We start with a 117-residue nanobody (VHH) modelled against an archaeal acylphosphatase, where it sits across the target's helices and reaches onto a neighbouring strand.

Target: MKKSIRVYITGNIQGIYFRSFIKENSERYNVKGFVRNLEDGRVEVFLEGNSEDVNKMIEVCKIGPKNAQVRDVQTKQEKFQDFKNFKVLHI

Starting nanobody: EVQLVESGGGLVQPGRSLTLSCAASGFTFSEFTMGWYRQAPGKQRELVAAIFEEFIQYADSVKGRFTISRDNAKNSIYLQMNSLRPEDTALYYCAAAEPGAVEYSYWGQGTQVTVSS

Predicted complex (target, then binder):
């Protein structure tokens, strides 16, 4: 069924295309939501879709692209928000 | 029941190569993220390499020397270690994470790699 997961990613993850990497793979797995950098250096990702597809995106967040160093990933279940697409946010 | 069994460790001279293997059973192998970790005496356990589908990550200290690979038909992952150095000496663990889990919940016993003259 559907699930909504908020993900916080810590590591060496902000200096390159990390957010674009997340957006591209979310679209590949048909997962909606958003990704944004936080002021404290973390990246926040909201993942919403079929449970299996969201689980795949959590694995993608844990590994990251080749030139990123993902140190830690934390997740929190959220209520369904009915996102229609996946967006990179700048705020 | 989940089982992870490492093999291929040993004593080798600097500059030589080793291949580690990890055979997995008890879960749907292709759906899990798999990884190699190592722990030297007195040090914290550290990630060496991780693999999920086509996504691969290496620790900076091993990039260009180590290669992780995966064979879903054999439920196995491998770590090819080239140009070994004394600082690669450690107990090497195979680890597995359930789909969607943030942490690796399954660990092997480890296989010792010793790089010494």

Numbering runs sequentially along each chain and follows no antibody scheme. In the binder's CDR2 loop, Phe52 and Phe55 lie against the helices, while Glu53 and Glu54 pair with target Arg28. Thr33 in CDR1 hydrogen-bonds to target Glu59. The CDR3 backbone bonds to target Glu59 and Lys62, and that loop's Val102 rests on target Val73 and Thr75. All structures and outcomes here are computed rather than measured, with each effect reflecting how a prediction rates the interface.

## Round 1: Ala97Glu

Q: What does Ala97Glu, an added acid in CDR3, do?

A: Predicted affinity is essentially unchanged, and the start remains our baseline. Alanine only grazes target Lys62. Glutamate forms a salt bridge with it but also sits near the negative target Glu59, so attraction and repulsion may cancel.

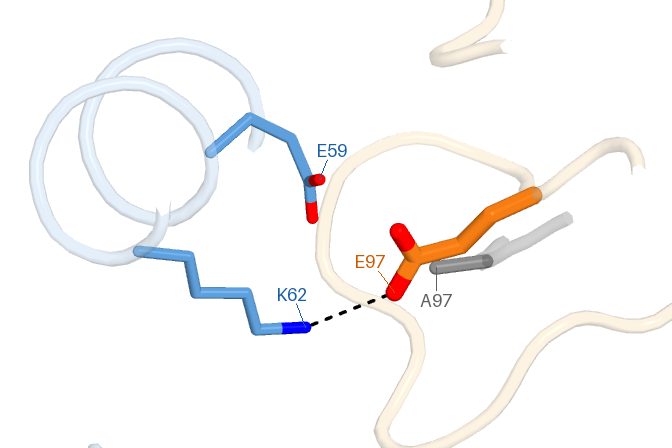
Ala97Glu is shown with the old side chain in gray, the new one in orange, and target Glu59 and Lys62 in blue. In every panel, a dashed line is a polar contact in that particular model; the description keeps to bonds found in a majority of the models.

## Round 2: Gln57Phe

Q: How does an aromatic ring fare in CDR2, with Gln57Phe?

A: It underperforms in silico, so the baseline stands. Glutamine lies against target Ile63 and hydrogen-bonds to the backbone of target Ala68. Phenylalanine's side chain cannot make that bond, a plausible cost, though the variant has no reliable pose to inspect.

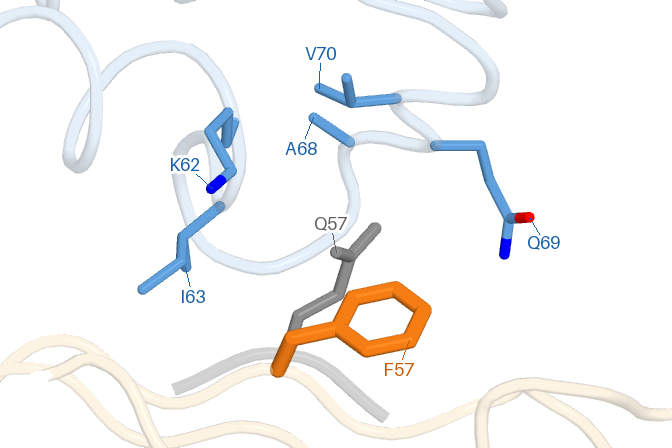
Gln57Phe is shown with target Ile63, Ala68 and Val70.

## Round 3: Gln57Lys

Q: What about a positive charge there, with Gln57Lys?

A: Predicted affinity is higher, and this becomes the baseline. Lysine keeps the contact with target Ile63 and bonds to the target backbone at Val70 instead of Ala68. Its long, charged side chain probably suits a backbone carbonyl well. The gain comes even though binder Phe52 loses its contact with Ile63.

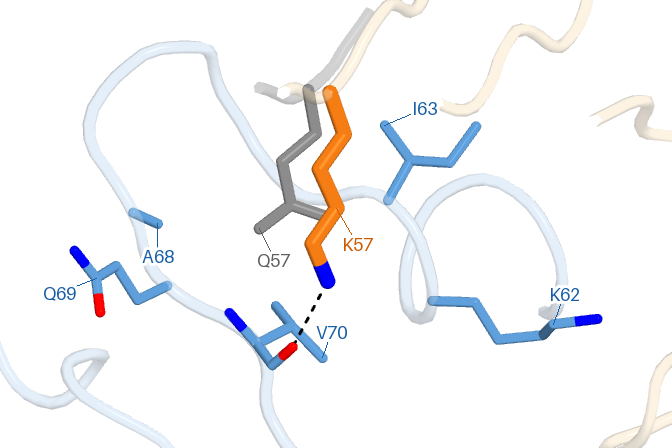
Gln57Lys is shown with target Ile63, Ala68 and Val70.

## Round 4: Ala97Lys

Q: Back in CDR3, what follows from Ala97Lys?

A: It outperforms the baseline in silico by a wide margin and is carried forward. Where alanine only brushes target Lys62, lysine forms a salt bridge with target Glu59, despite the like charge of Lys62 nearby. New packing also appears: binder Thr33 on target Glu59, binder Phe52 on target Val60, and binder Glu53 on target Tyr29. Glutamate here also mixes attraction with repulsion, so the difference may be that engaging Glu59 seats the whole interface more closely.

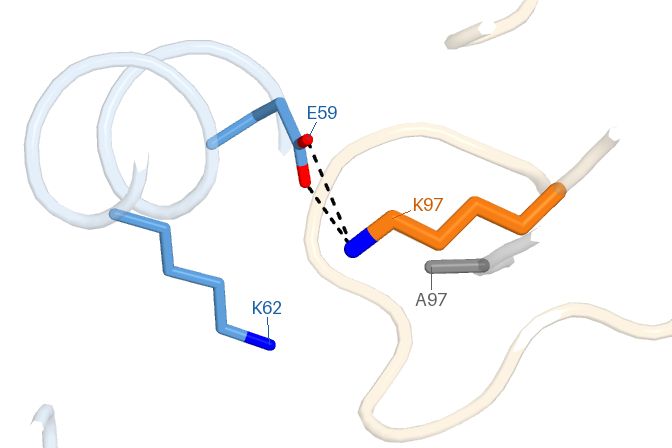
Ala97Lys appears beside target Glu59 and Lys62.

## Round 5: Phe55Lys

Q: What happens when lysine replaces a CDR2 ring, in Phe55Lys?

A: The swap is predicted to destabilize the complex greatly and is dropped. Phenylalanine nestles among target Phe21, Asn25, Val60 and Ile63, a mostly hydrophobic patch. The variant cannot be placed with confidence, but losing the ring and bringing a compact charge into that patch is a likely cause.

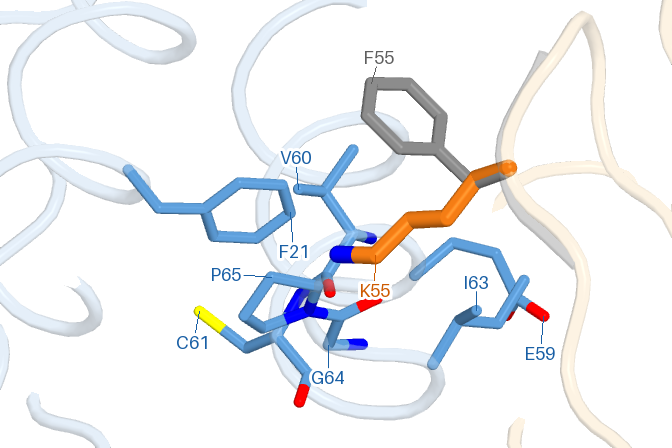
Phe55Lys is laid onto the earlier design's pose, with target Phe21, Val60 and Ile63.

## Round 6: Ser105Gln

Q: Does Ser105Gln, late in CDR3, make a difference?

A: It performs about level with the baseline in silico, and serine stays. Neither side chain holds a lasting contact with the target, which probably explains the indifference.

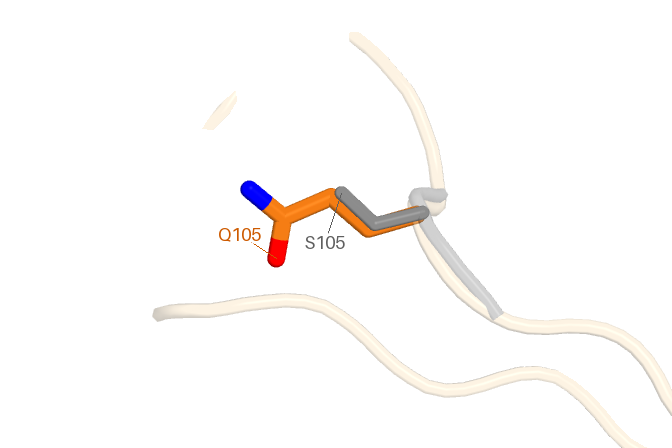
Ser105Gln is shown with no target residue near enough to draw.

## Round 7: Phe52Leu

Q: Phe52Leu trades one hydrophobic CDR2 side chain for another. What is the effect?

A: Predicted affinity is far lower, so phenylalanine stays. Its ring lies across target Lys56, Glu59 and Val60. A smaller, branched leucine may cover that stretch of helix poorly, although the variant's pose is too uncertain to confirm this.

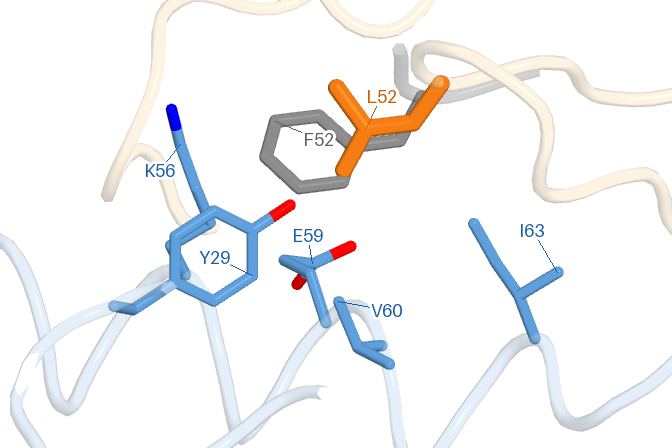
Phe52Leu is shown with target Lys56, Glu59 and Val60.

## Round 8: Glu53Asp

Q: What comes of shortening a CDR2 acid, with Glu53Asp?

A: This is expected to reduce affinity and is not kept. Aspartate preserves the salt bridge to target Arg28 and the hydrogen bond to target Tyr29, but it no longer packs against that tyrosine. Glutamate's extra methylene seems to supply useful contact.

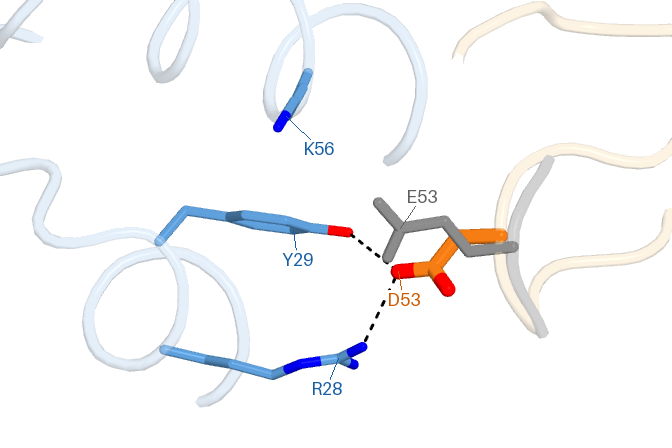
Glu53Asp appears with target Arg28, Tyr29 and Lys56.

## Round 9: Glu53Arg

Q: And reversing that charge, with Glu53Arg?

A: It underperforms heavily in silico, leaving the baseline in place. The links to target Arg28 and Tyr29 vanish, and the binder shifts to a pose in which its arginine rests on target Phe83. Repulsion from Arg28 plausibly disfavors the original arrangement.

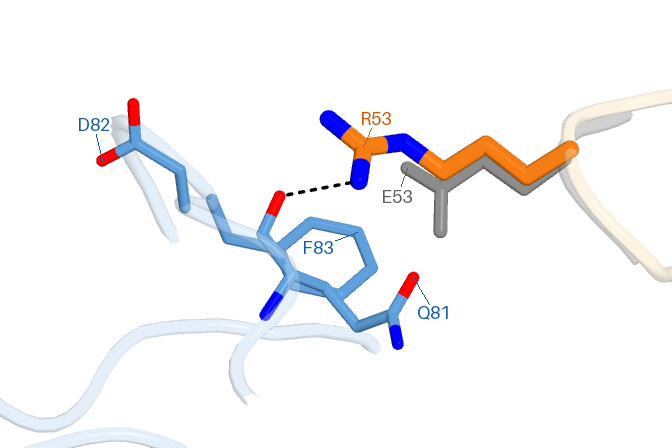
Glu53Arg is shown near target Gln81, Asp82 and Phe83, with the old binder laid onto the new pose.

## Round 10: Glu54Gly

Q: How does Glu54Gly, which removes the neighbouring acid, turn out?

A: Predicted affinity hardly moves, and the baseline is retained. The salt bridge to target Arg28 goes, and glycine makes no consistent contact in its place. Perhaps that bridge adds little while binder Glu53 already pairs with the same arginine.

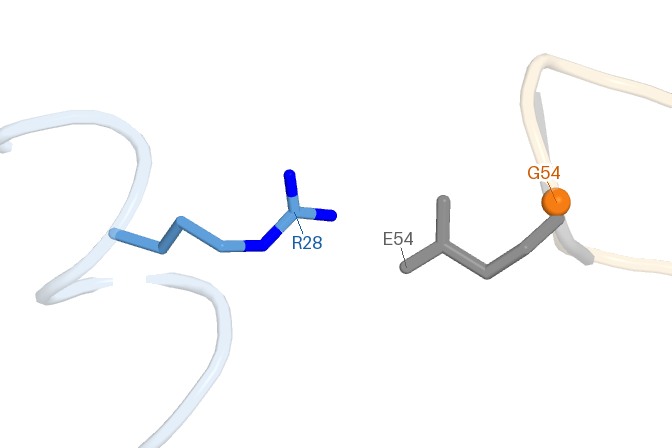
Glu54Gly is shown beside target Arg28.

## Round 11: Gly100Val

Q: What if a CDR3 glycine gains a side chain, in Gly100Val?

A: The swap is expected to reduce affinity sharply and is set aside. In the baseline, the backbone of Gly100 hydrogen-bonds to target Glu59 and Lys62. Branched valine may crowd this close approach or alter the loop's shape, but no dependable pose emerges to tell us which.

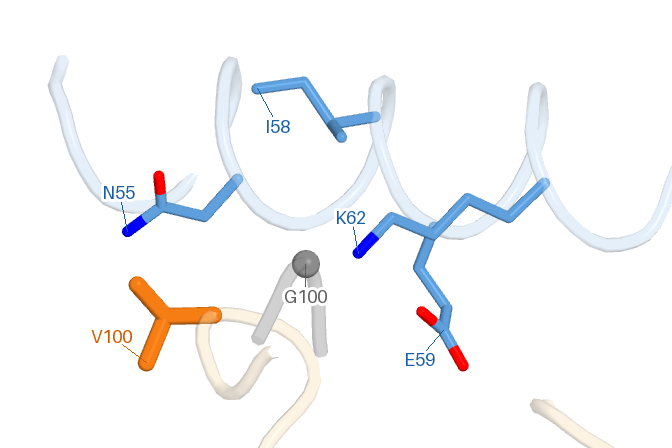
Gly100Val is shown with target Asn55, Ile58, Glu59 and Lys62.

## Round 12: Phe55Trp

Q: How does a larger ring in CDR2 fare, with Phe55Trp?

A: Predicted affinity is much lower, and the swap is discarded. Tryptophan keeps the contacts with target Phe21, Asn25, Val60 and Ile63 and adds Tyr29. Meanwhile, binder Lys57 loses a hydrogen bond that it makes in the baseline to the backbone of target Lys62. The bulkier ring may disturb how the loop sits, so touching more of the target need not mean fitting it better.

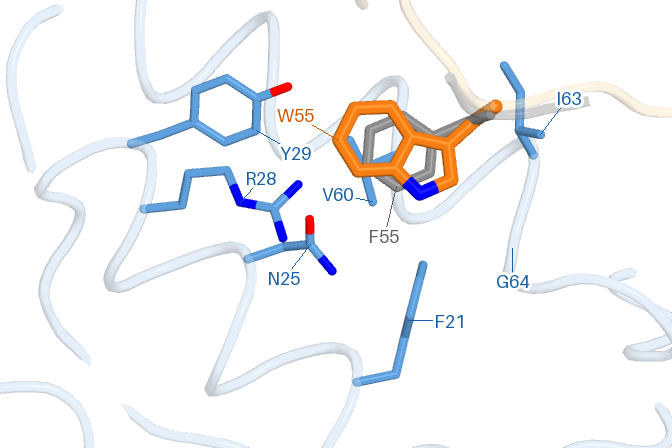
Phe55Trp appears among target Phe21, Asn25, Tyr29, Val60 and Ile63.

## Round 13: Phe52Tyr

Q: What does adding a hydroxyl in CDR2 do, with Phe52Tyr?

A: It is predicted to destabilize the complex strongly, so the baseline holds. Tyrosine meets the same target residues, Lys56, Glu59 and Val60, while binder Glu53 loses its packing against target Tyr29. That small change does not fully explain so large a drop. Taken with leucine, it suggests a site particular about both shape and polarity.

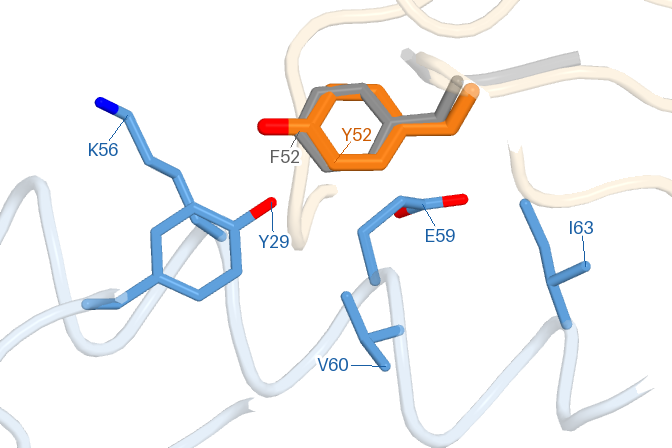
Phe52Tyr is shown with target Tyr29, Lys56, Glu59 and Val60.

## Round 14: Phe55Arg

Q: Where does Phe55Arg, also in CDR2, land?

A: It underperforms the baseline in silico and is not adopted. Arginine still lies against target Phe21, Val60 and Ile63, and it hydrogen-bonds to target Asn25 and Tyr29, but its charge comes close to target Arg28. Those bonds and its flat, flexibly tethered tip may explain why it costs less than lysine or tryptophan.

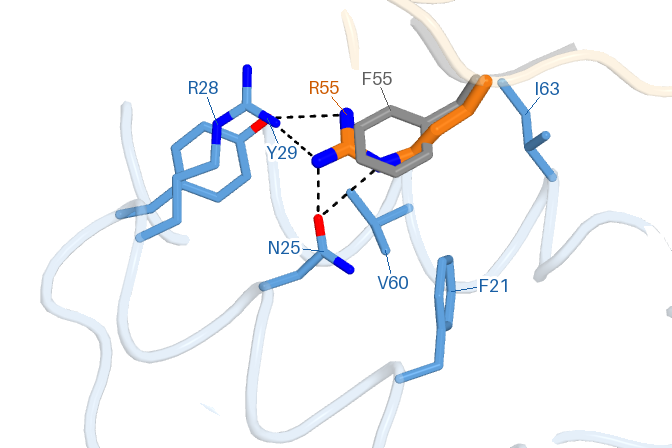
Phe55Arg appears among target Phe21, Asn25, Arg28, Tyr29, Val60 and Ile63.

## Round 15: Ile56His

Q: One step along CDR2, what does Ile56His bring?

A: Predicted affinity is lower, and isoleucine remains. Either residue only skims target Ile63, yet the backbone of binder Gly100 loses its hydrogen bond to target Lys62. The effect may be indirect, since the contacts at position 56 do not explain it.

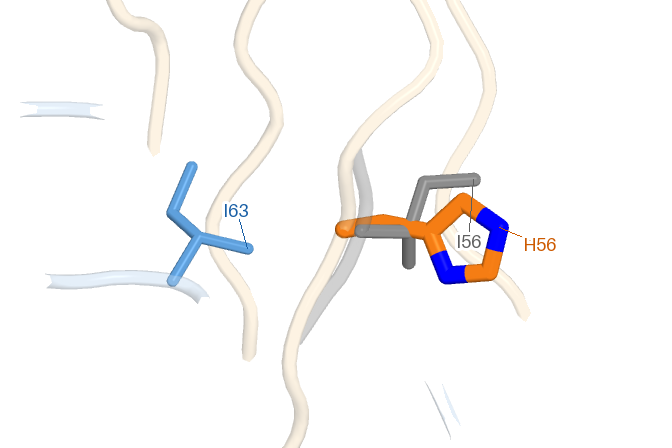
Ile56His is shown next to target Ile63.

## Round 16: Val102Asp

Q: What results from an acid in place of a CDR3 valine, Val102Asp?

A: The swap is expected to enhance affinity and joins the baseline. Valine, which lies on target Val73 and Thr75 in the starting design, by now makes only glancing contact with target Lys62. Aspartate forms a salt bridge with that lysine, the likely source of the gain.

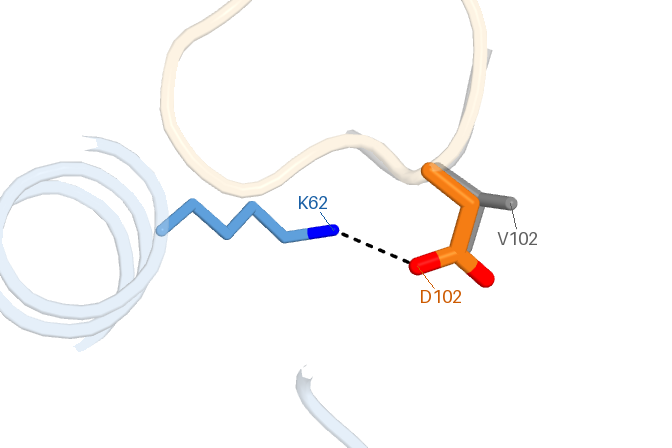
Val102Asp is shown beside target Lys62.

## What the target wants

The best design carries Gln57Lys, Ala97Lys and Val102Asp. Its predicted affinity is far higher than the start's, and its interface is modelled with confidence.

Final nanobody: EVQLVESGGGLVQPGRSLTLSCAASGFTFSEFTMGWYRQAPGKQRELVAAIFEEFIKYADSVKGRFTISRDNAKNSIYLQMNSLRPEDTALYYCAAKEPGADEYSYWGQGTQVTVSS

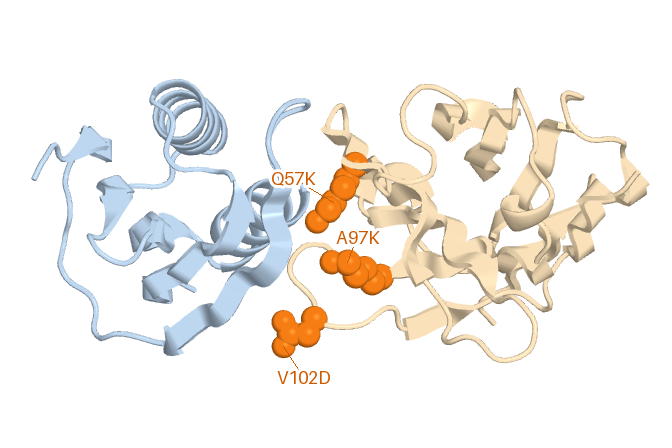
The whole final complex is shown with the target in pale blue, the binder in pale orange, and the side chains that differ from the start as orange spheres.

The predictions favor a core of phenylalanines, with binder Phe52 across target Lys56, Glu59 and Val60, and binder Phe55 in the patch around target Phe21 and Ile63. Every replacement tried at either position lowers predicted affinity, including other aromatics.

Around that core, they favor matched charges: a full-length glutamate at binder position 53 for target Arg28 and Tyr29, lysine at 97 for target Glu59, and aspartate at 102 for target Lys62. They also prefer lysine at binder position 57 to reach the target backbone, glycine at 100 where CDR3 bonds through its own backbone, and isoleucine over histidine at 56. Binder positions 54 and 105 tolerate the swaps tried.

On this computed evidence, a design should avoid resizing the core rings or making them polar, shortening or reversing the acid at 53, placing phenylalanine at 57, and adding bulk at 100.